A methionine juts from a helix of the bacterial 2'-5' RNA ligase, close to an open strand edge, and a 74-residue minibinder is modelled across both. Nothing here has been assayed: the structures and all effects on binding are a model's predictions.

The target sequence is MPFAVHMELDPYAAAELRPIIEHVERISPDVVTPRRLKVEPHISLAVYDGLDPEPLTNALDRFSANMSAPSVKLSSIGLFPGPASVLFAAPVVSEELLILHRDFHAAAASAGAACWPHYLPENWVPHVTLGEQLSPEEAGAAISGAMGLWQPVAASLHRISLVRFHPVELLWHRQLPG

The starting binder is DDDDDDEEEYVARTLRLVLRAVEAFRRRHAGDGRFVYVQIIYLYRRGGKWGALRFYISSDPPSPVRVERVRLRR

A model of the two together, with the target as the first chain:
């Protein structure tokens, strides 16, 4: 059972991504999108396999207790290629974003052994998934259409949450002040 | 081993598709100043360690494809 720590985009930023998400859904009946999963568009700080979530929720409480919502600029789109490709929007990778991510993993160090490797601090590629499970043909069509709809998005990461997948269940969350 | 060959094919296919899409976008917007930045990020595992190969592609002429190879830990 994977667990994920999400930093969710504010509603205005999420709305700016909606046309691309809808485009991808029209291309691929089987695509997995935030809308179809019923999660908000987000940047994942970590994904974990097989853990007790309680220590992680305690770490999240401490990590976020005095946190203001970070600002990010989504400045590009991209693909993780493969038989099940992922279309994403990518933030400008600022020093502040990297420090935030490192501080999270320090606070949640006890869960680190269960963390998927490319969410660890040295490996992290921050992104907002717009659609996944795209065939290569679908990914080509998706990126082509997304280019026509794309403009950079200013976003606030206004809510942090812990989610269990398959099915999606919200286990813990905190609204971050502006 | 067989997974490595398949992965190279997916990266190459994706790169070709994206380059075609970026070129089409550039032609369509040659006079209006619109541009996009596109990334292709291939995450791979070699010798028990993770790595990343990043392709940065801009529609802004005469920008070439920029490739960044990043070694990831564990």
């Amino acid at each position: 059972m994977p667990f994920a720590v999400h930093m969710e985009l504010d509603p205005y930023a999420a709305a700016e991504l909606r046309p691309i998400i809808e485009h991808v859904e029209r291309i691929s009946p089987d695509v997995v999108t935030p809308r179809r999963l019923k999660v908000e568009p987000h940047i994942s700080l970590a994904v974990y396999d097989g853990l007790d979530p309680e220590p992680l929720t305690n770490a999240l409480d401490r990590f976020s207790a005095n946190m203001s919502a970070p600002s990010v600029k989504l400045s590009s789109i991209g693909l993780f290629p493969g038989p099940a490709s992922v279309l994403f929007a990518a933030p400008v990778v600022s020093e502040e974003l990297l420090i935030l991510h490192r501080d999270f993993h320090a606070a949640a160090a006890s869960a680190g052994a269960a963390c998927w490797p490319h969410y660890l601090p040295e490996n992290w590629v921050p992104h907002v998934t717009l659609g996944e499970q795209l065939s290569p043909e679908e990914a080509g069509a998706a990126i082509s259409g997304a280019m026509g709809l794309w403009q950079p998005v200013a976003a606030s990461l206004h809510r942090i949450s812990l989610v269990r997948f398959h099915p999606v269940e919200l286990l813990w969350h905190r609204q971050l002040p502006g | 081993d067989d997974d490595d060959d398949d992965e190279e094919e997916y990266v190459a296919r994706t790169l070709r598709l994206v380059l075609r899409a970026v070129e089409a976008f550039r032609r369509r917007h040659a006079g209006d100043g619109r541009f996009v930045y596109v990334q292709i990020i291939y995450l791979y595992r070699r010798g028990g360690k993770w790595g990343a190969l990043r392709f940065y592609i801009s529609s802004d002429p005469p920008s070439p494809v920029r490739v960044e190879r990043v070694r990831l830990r564990r």

Below, residues numbered up to 74 are the binder's, and higher numbers are the target's. The methionine, M147, is surrounded by binder residues A21, V22, F25, V36 and V38. The binder's first strand pairs with target I77 and L79 through the backbones of Y37, Q39 and I41, while its first helix lies against the target's P81 to P83 loop and P136. Each variant is made from the best design so far, the parent sequence.

What happens with R13K in the helix and R54L in the second strand? The variant scores far below the parent sequence. Lysine preserves the salt bridge to target E137, but leucine gives up arginine's faint contact with V125, and binder I41 loses F88 and V125. Looser packing around V125 may be the cost, though neither change is isolated.

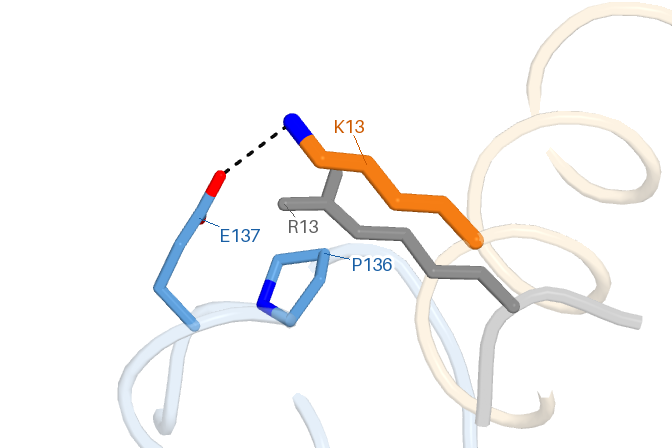
R13K is shown near target P136 and E137, with the old side chain gray, the new one orange and target residues blue. The close-ups each come from a single predicted structure, whose polar contacts are dashed; some don't hold up in repeat predictions, and the text doesn't count them.

How about Y37V in the first strand, with R34L and R73F in loops? This set ranks lower. Valine rests against target S76, but the backbone hydrogen bond from position 37 to I77 is gone. L34 has no stable partner and F73 only grazes E122 and N123, so the added hydrophobic surface seems to find little to cover.

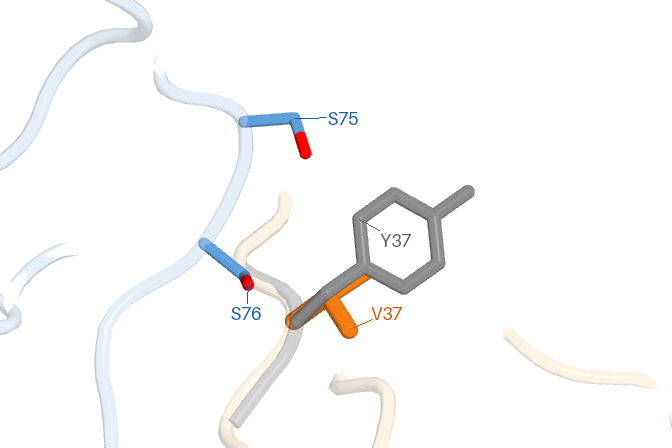
Y37V is shown beside target S75 and S76.

What if three rings are introduced, as V18Y, Y37F and R73H? The calculation strongly disfavors them, and the binder can no longer be placed reliably. In the parent's helix, V18 lies just within reach of target L79, I143 and M147. Tyrosine might crowd that space, but there are no new contacts to confirm it.

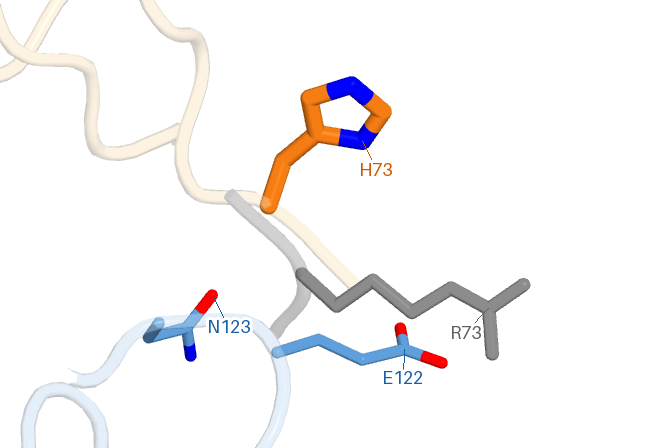
R73H is shown with target E122 and N123.

What follows from V38Y and I40V, both on the pairing strand? The variant is far inferior by the score, with no dependable bound arrangement. V38 normally fits against target I143 and M147, and I40 against P81. The much larger tyrosine is the likelier obstacle, since I40V removes only one carbon.

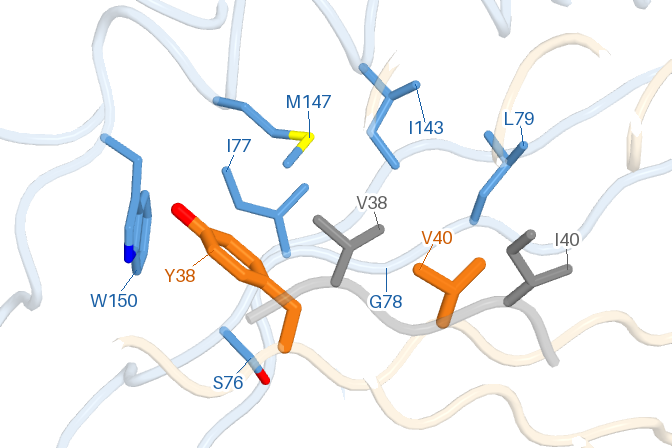
V38Y and I40V are shown among target S76 to L79, I143, M147 and W150.

Where do R13W, Q39F and W50I lead? They are expected to reduce affinity greatly, and the binder's position becomes uncertain. The replaced side chains supply a salt bridge to target E137, a hydrogen bond to S76 and a ring against P117, so any of three disturbances could be responsible.

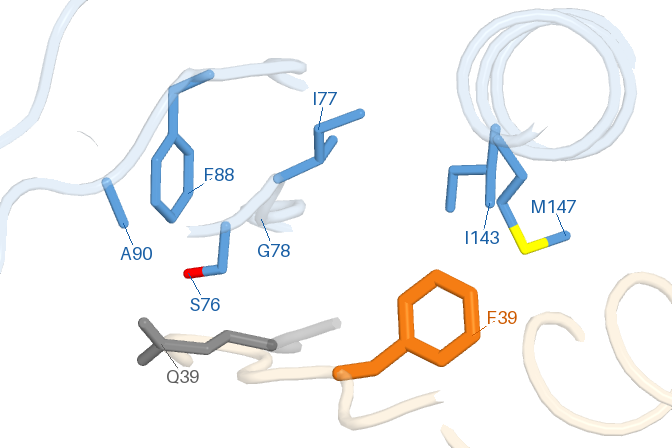
Q39F is shown with target residues including S76, F88 and A90.

How does the binder fare with Y10I, V38I and R54V? It scores below the parent sequence. In the helix, I10 keeps target G82 and P83 but loses P136, while I38 keeps M147 but loses I143. Both position 54 and I41 let go of V125, echoing the variant with R54L and suggesting that arginine helps seat this region.

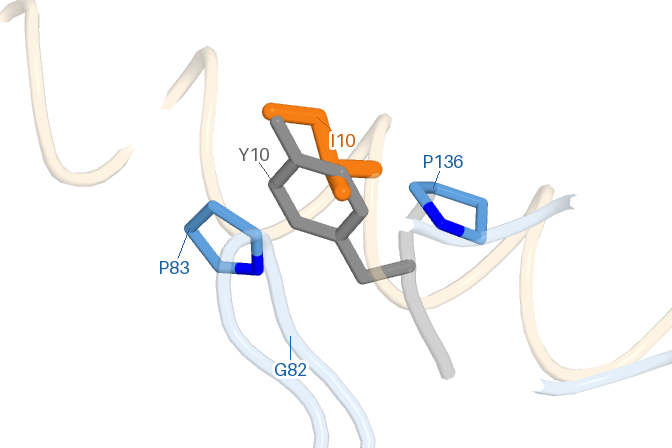
Y10I is shown against target G82, P83 and P136.

What of V11R and L17Y in the helix, together with Q39Y? The variant ranks far lower and yields no trustworthy complex. All three side chains grow, at positions facing target P81, G140 and S76 respectively. Crowding is a reasonable guess, although its location is unknown.

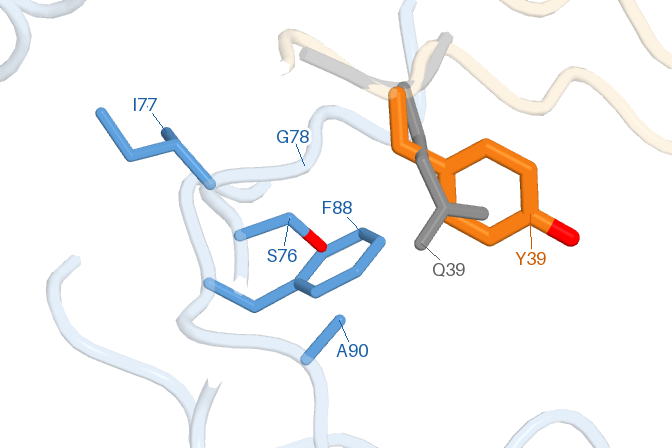
Q39Y is shown near target S76 to G78, F88 and A90.

What do Y10F and the loop change L72P do? They score about level with the parent sequence, which stays. Phenylalanine covers target G82, P83 and P136 as tyrosine does, so the hydroxyl appears dispensable. Proline merely brushes N123, where leucine packs, with no evident penalty.

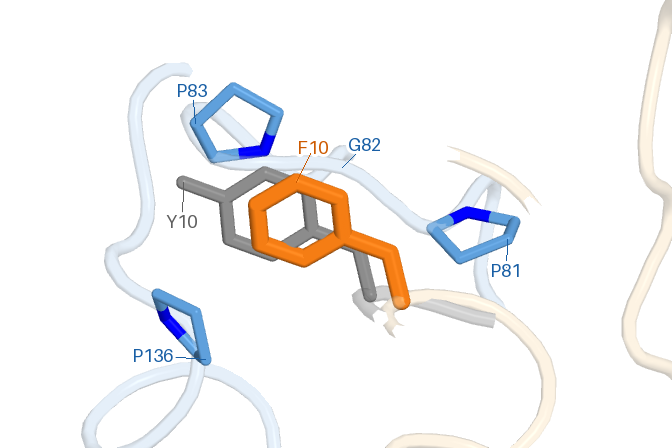
Y10F is shown beside target P81 to P83 and P136.

And if Y10I comes with V11A and Y37S? This variant ranks higher and becomes the parent sequence. I10 touches target P83 and P136, A11 meets G82, and S37 rests on S76 while retaining the backbone bond to I77. Binder E7, T14 and L15 gain contacts with the target's prolines, although A21, V38 and I41 lose some packing. Smaller side chains may let the helix settle against this loop, but the credit belongs to the set.

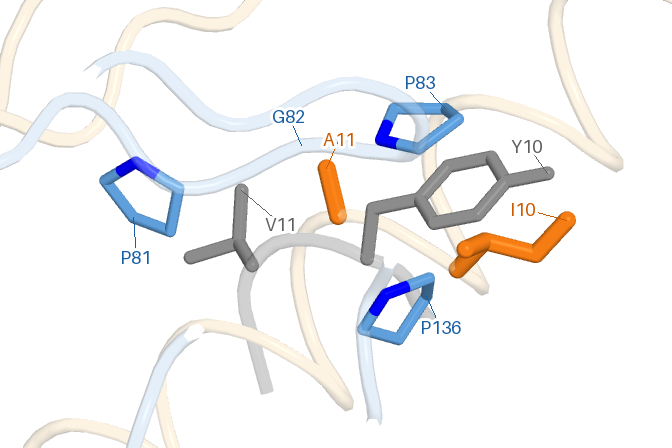
Y10I and V11A are shown with target P81 to P83 and P136, the earlier binder superimposed on the variant's pose.

What comes of placing charges on the two strands, with L43R and A52D? The pair is expected to enhance affinity, and both changes join the parent sequence. R43 preserves leucine's packing against target F80 and H118 and adds a hydrogen bond to H118. D52 lightly touches H118, N123 and V125, where alanine has no lasting contact. Arginine's long stem and polar tip plausibly suit this partly aromatic, partly polar patch, though its contribution cannot be separated from aspartate's.

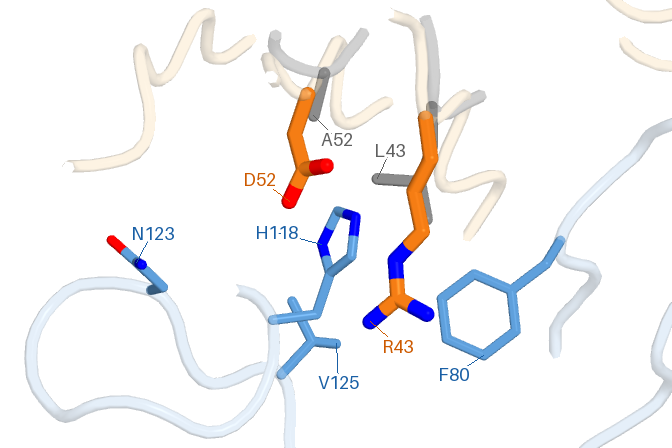
L43R and A52D are shown with target F80, H118, N123 and V125.

How do F35L and S37N compare? The ranking is essentially unchanged, and neither is kept. Loop position 35 has no regular target partner either way. N37 reproduces serine's contact with S76 and its bond to I77, which uses only backbone atoms.

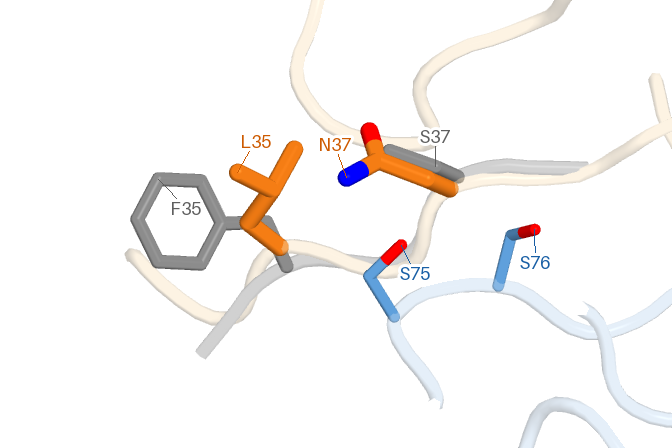
S37N and F35L are shown with target S75 and S76.

What is the effect of I10L, R43L and L72V? The variant scores far below its parent. L10 reaches the same target residues as isoleucine, but L43 cannot hydrogen-bond to H118, and V72 loses leucine's hold on H118 and N123. Weakening around H118 is a plausible cause, though binder E7, A11 and V38 also lose contacts.

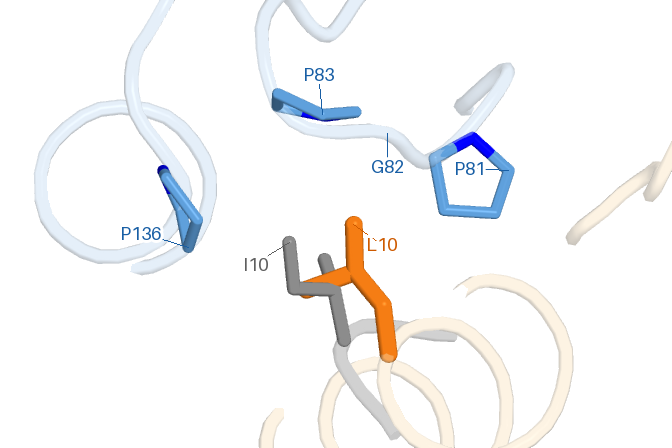
I10L is shown against target P81 to P83 and P136.

Where would Q39L, I40V and P62G rank? They come out about even, so the parent sequence stands. L39 gives up the hydrogen bond to target S76 but keeps the strand pairing and its contact with F88. V40 retains P81 while losing L79, and loop position 62 makes no consistent contact. The S76 bond thus seems replaceable.

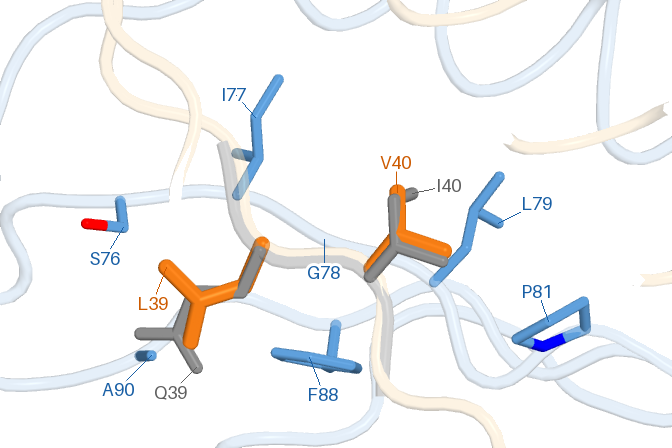
Q39L and I40V are shown along target S76 to L79, with P81, F88 and A90.

What about R13P, V36A and Q39E? They are heavily disfavored by the calculation, which finds no convincing placement. R13 only skims the target in this parent, but proline could break the helix. Alanine offers less surface to M147, and glutamate brings a charge near F88, so each change is suspect.

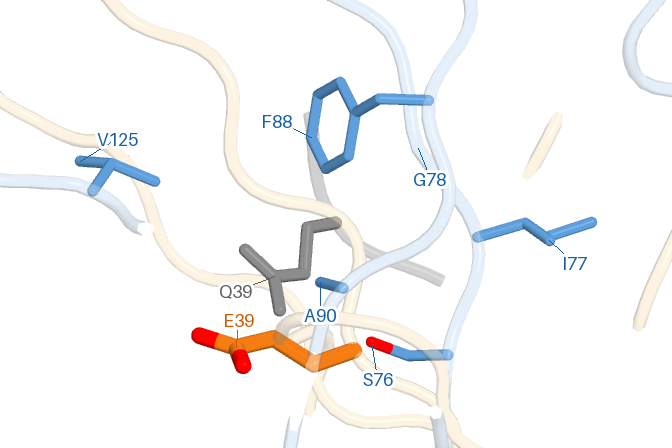
Q39E is shown near target S76, F88 and V125, the variant superimposed on the earlier design's pose.

What happens when Q39L accompanies T14V and L72I? The result is a near tie, and the parent sequence is retained. L39 again preserves the backbone pairing. V14 adds target P136 and I72 adds P117, but binder V18, V38 and I41 each shed packing, so gains and losses may cancel.

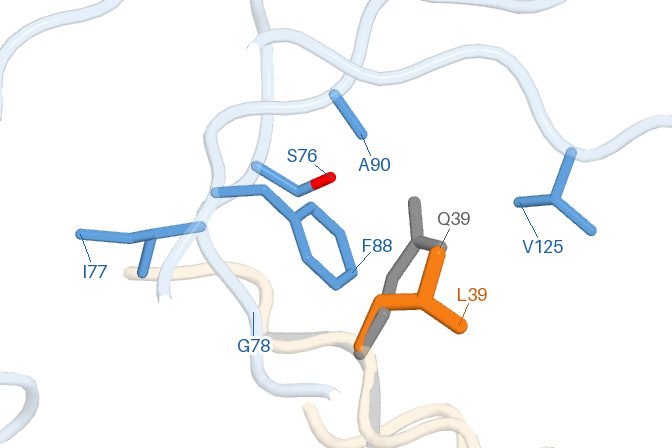
Q39L is shown with target S76 to G78, F88, A90 and V125.

How do V36L, W50M and D52Y turn out? They are far inferior by the score and are dropped. L36 reaches target W150 as well as M147, and Y52 settles on V125, yet neither position 50 nor 52 still touches H118. The helix's contacts also shift. New hydrophobic packing apparently fails to make up for what is disturbed.

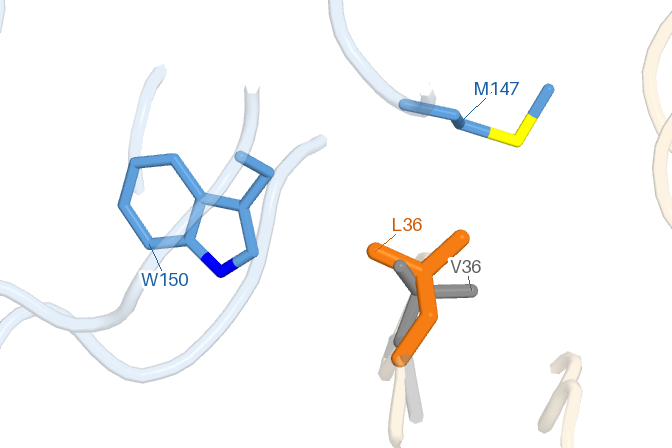
V36L is shown beside target M147 and W150.

The best design overall carries Y10I, V11A, Y37S, L43R and A52D. It ranks far higher than the start, and its interface is predicted with confidence.

Its sequence is DDDDDDEEEIAARTLRLVLRAVEAFRRRHAGDGRFVSVQIIYRYRRGGKWGDLRFYISSDPPSPVRVERVRLRR

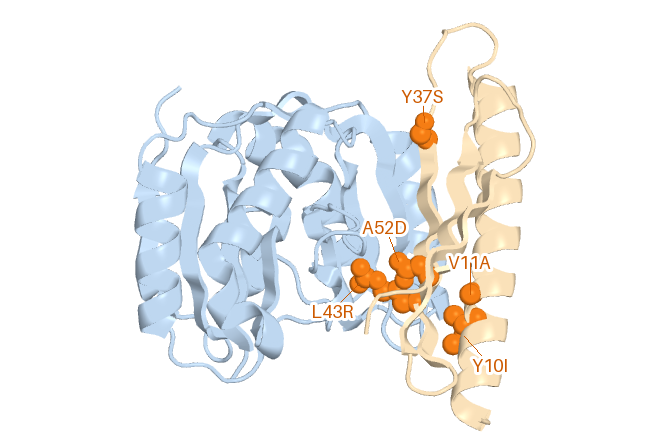
The final complex is shown with the target pale blue, the binder pale orange and side chains that differ from the start as orange spheres.

What, then, does this target want? The predictions favor a strand whose positions 37, 39 and 41 pair with the backbone of target I77 and L79. Serine or asparagine serves at 37, glutamine or leucine at 39, and valine at 38, with I41 covering F80 and F88. Hydrophobic residues at 21, 22, 25 and 36 enclose M147, while isoleucine at 10 and alanine at 11 together suit the proline-rich loop. Around H118, the favored combination is R43 with D52, supported by W50, with R54 reaching N123 and V125.

The predictions argue against aromatic residues at 18, 38 or 39, glutamate at 39, proline in the helix, replacing R13, V36, W50 or R54, and thinning the contacts with H118. Each of these warnings comes from changes made in combination, so none is established for a single residue alone.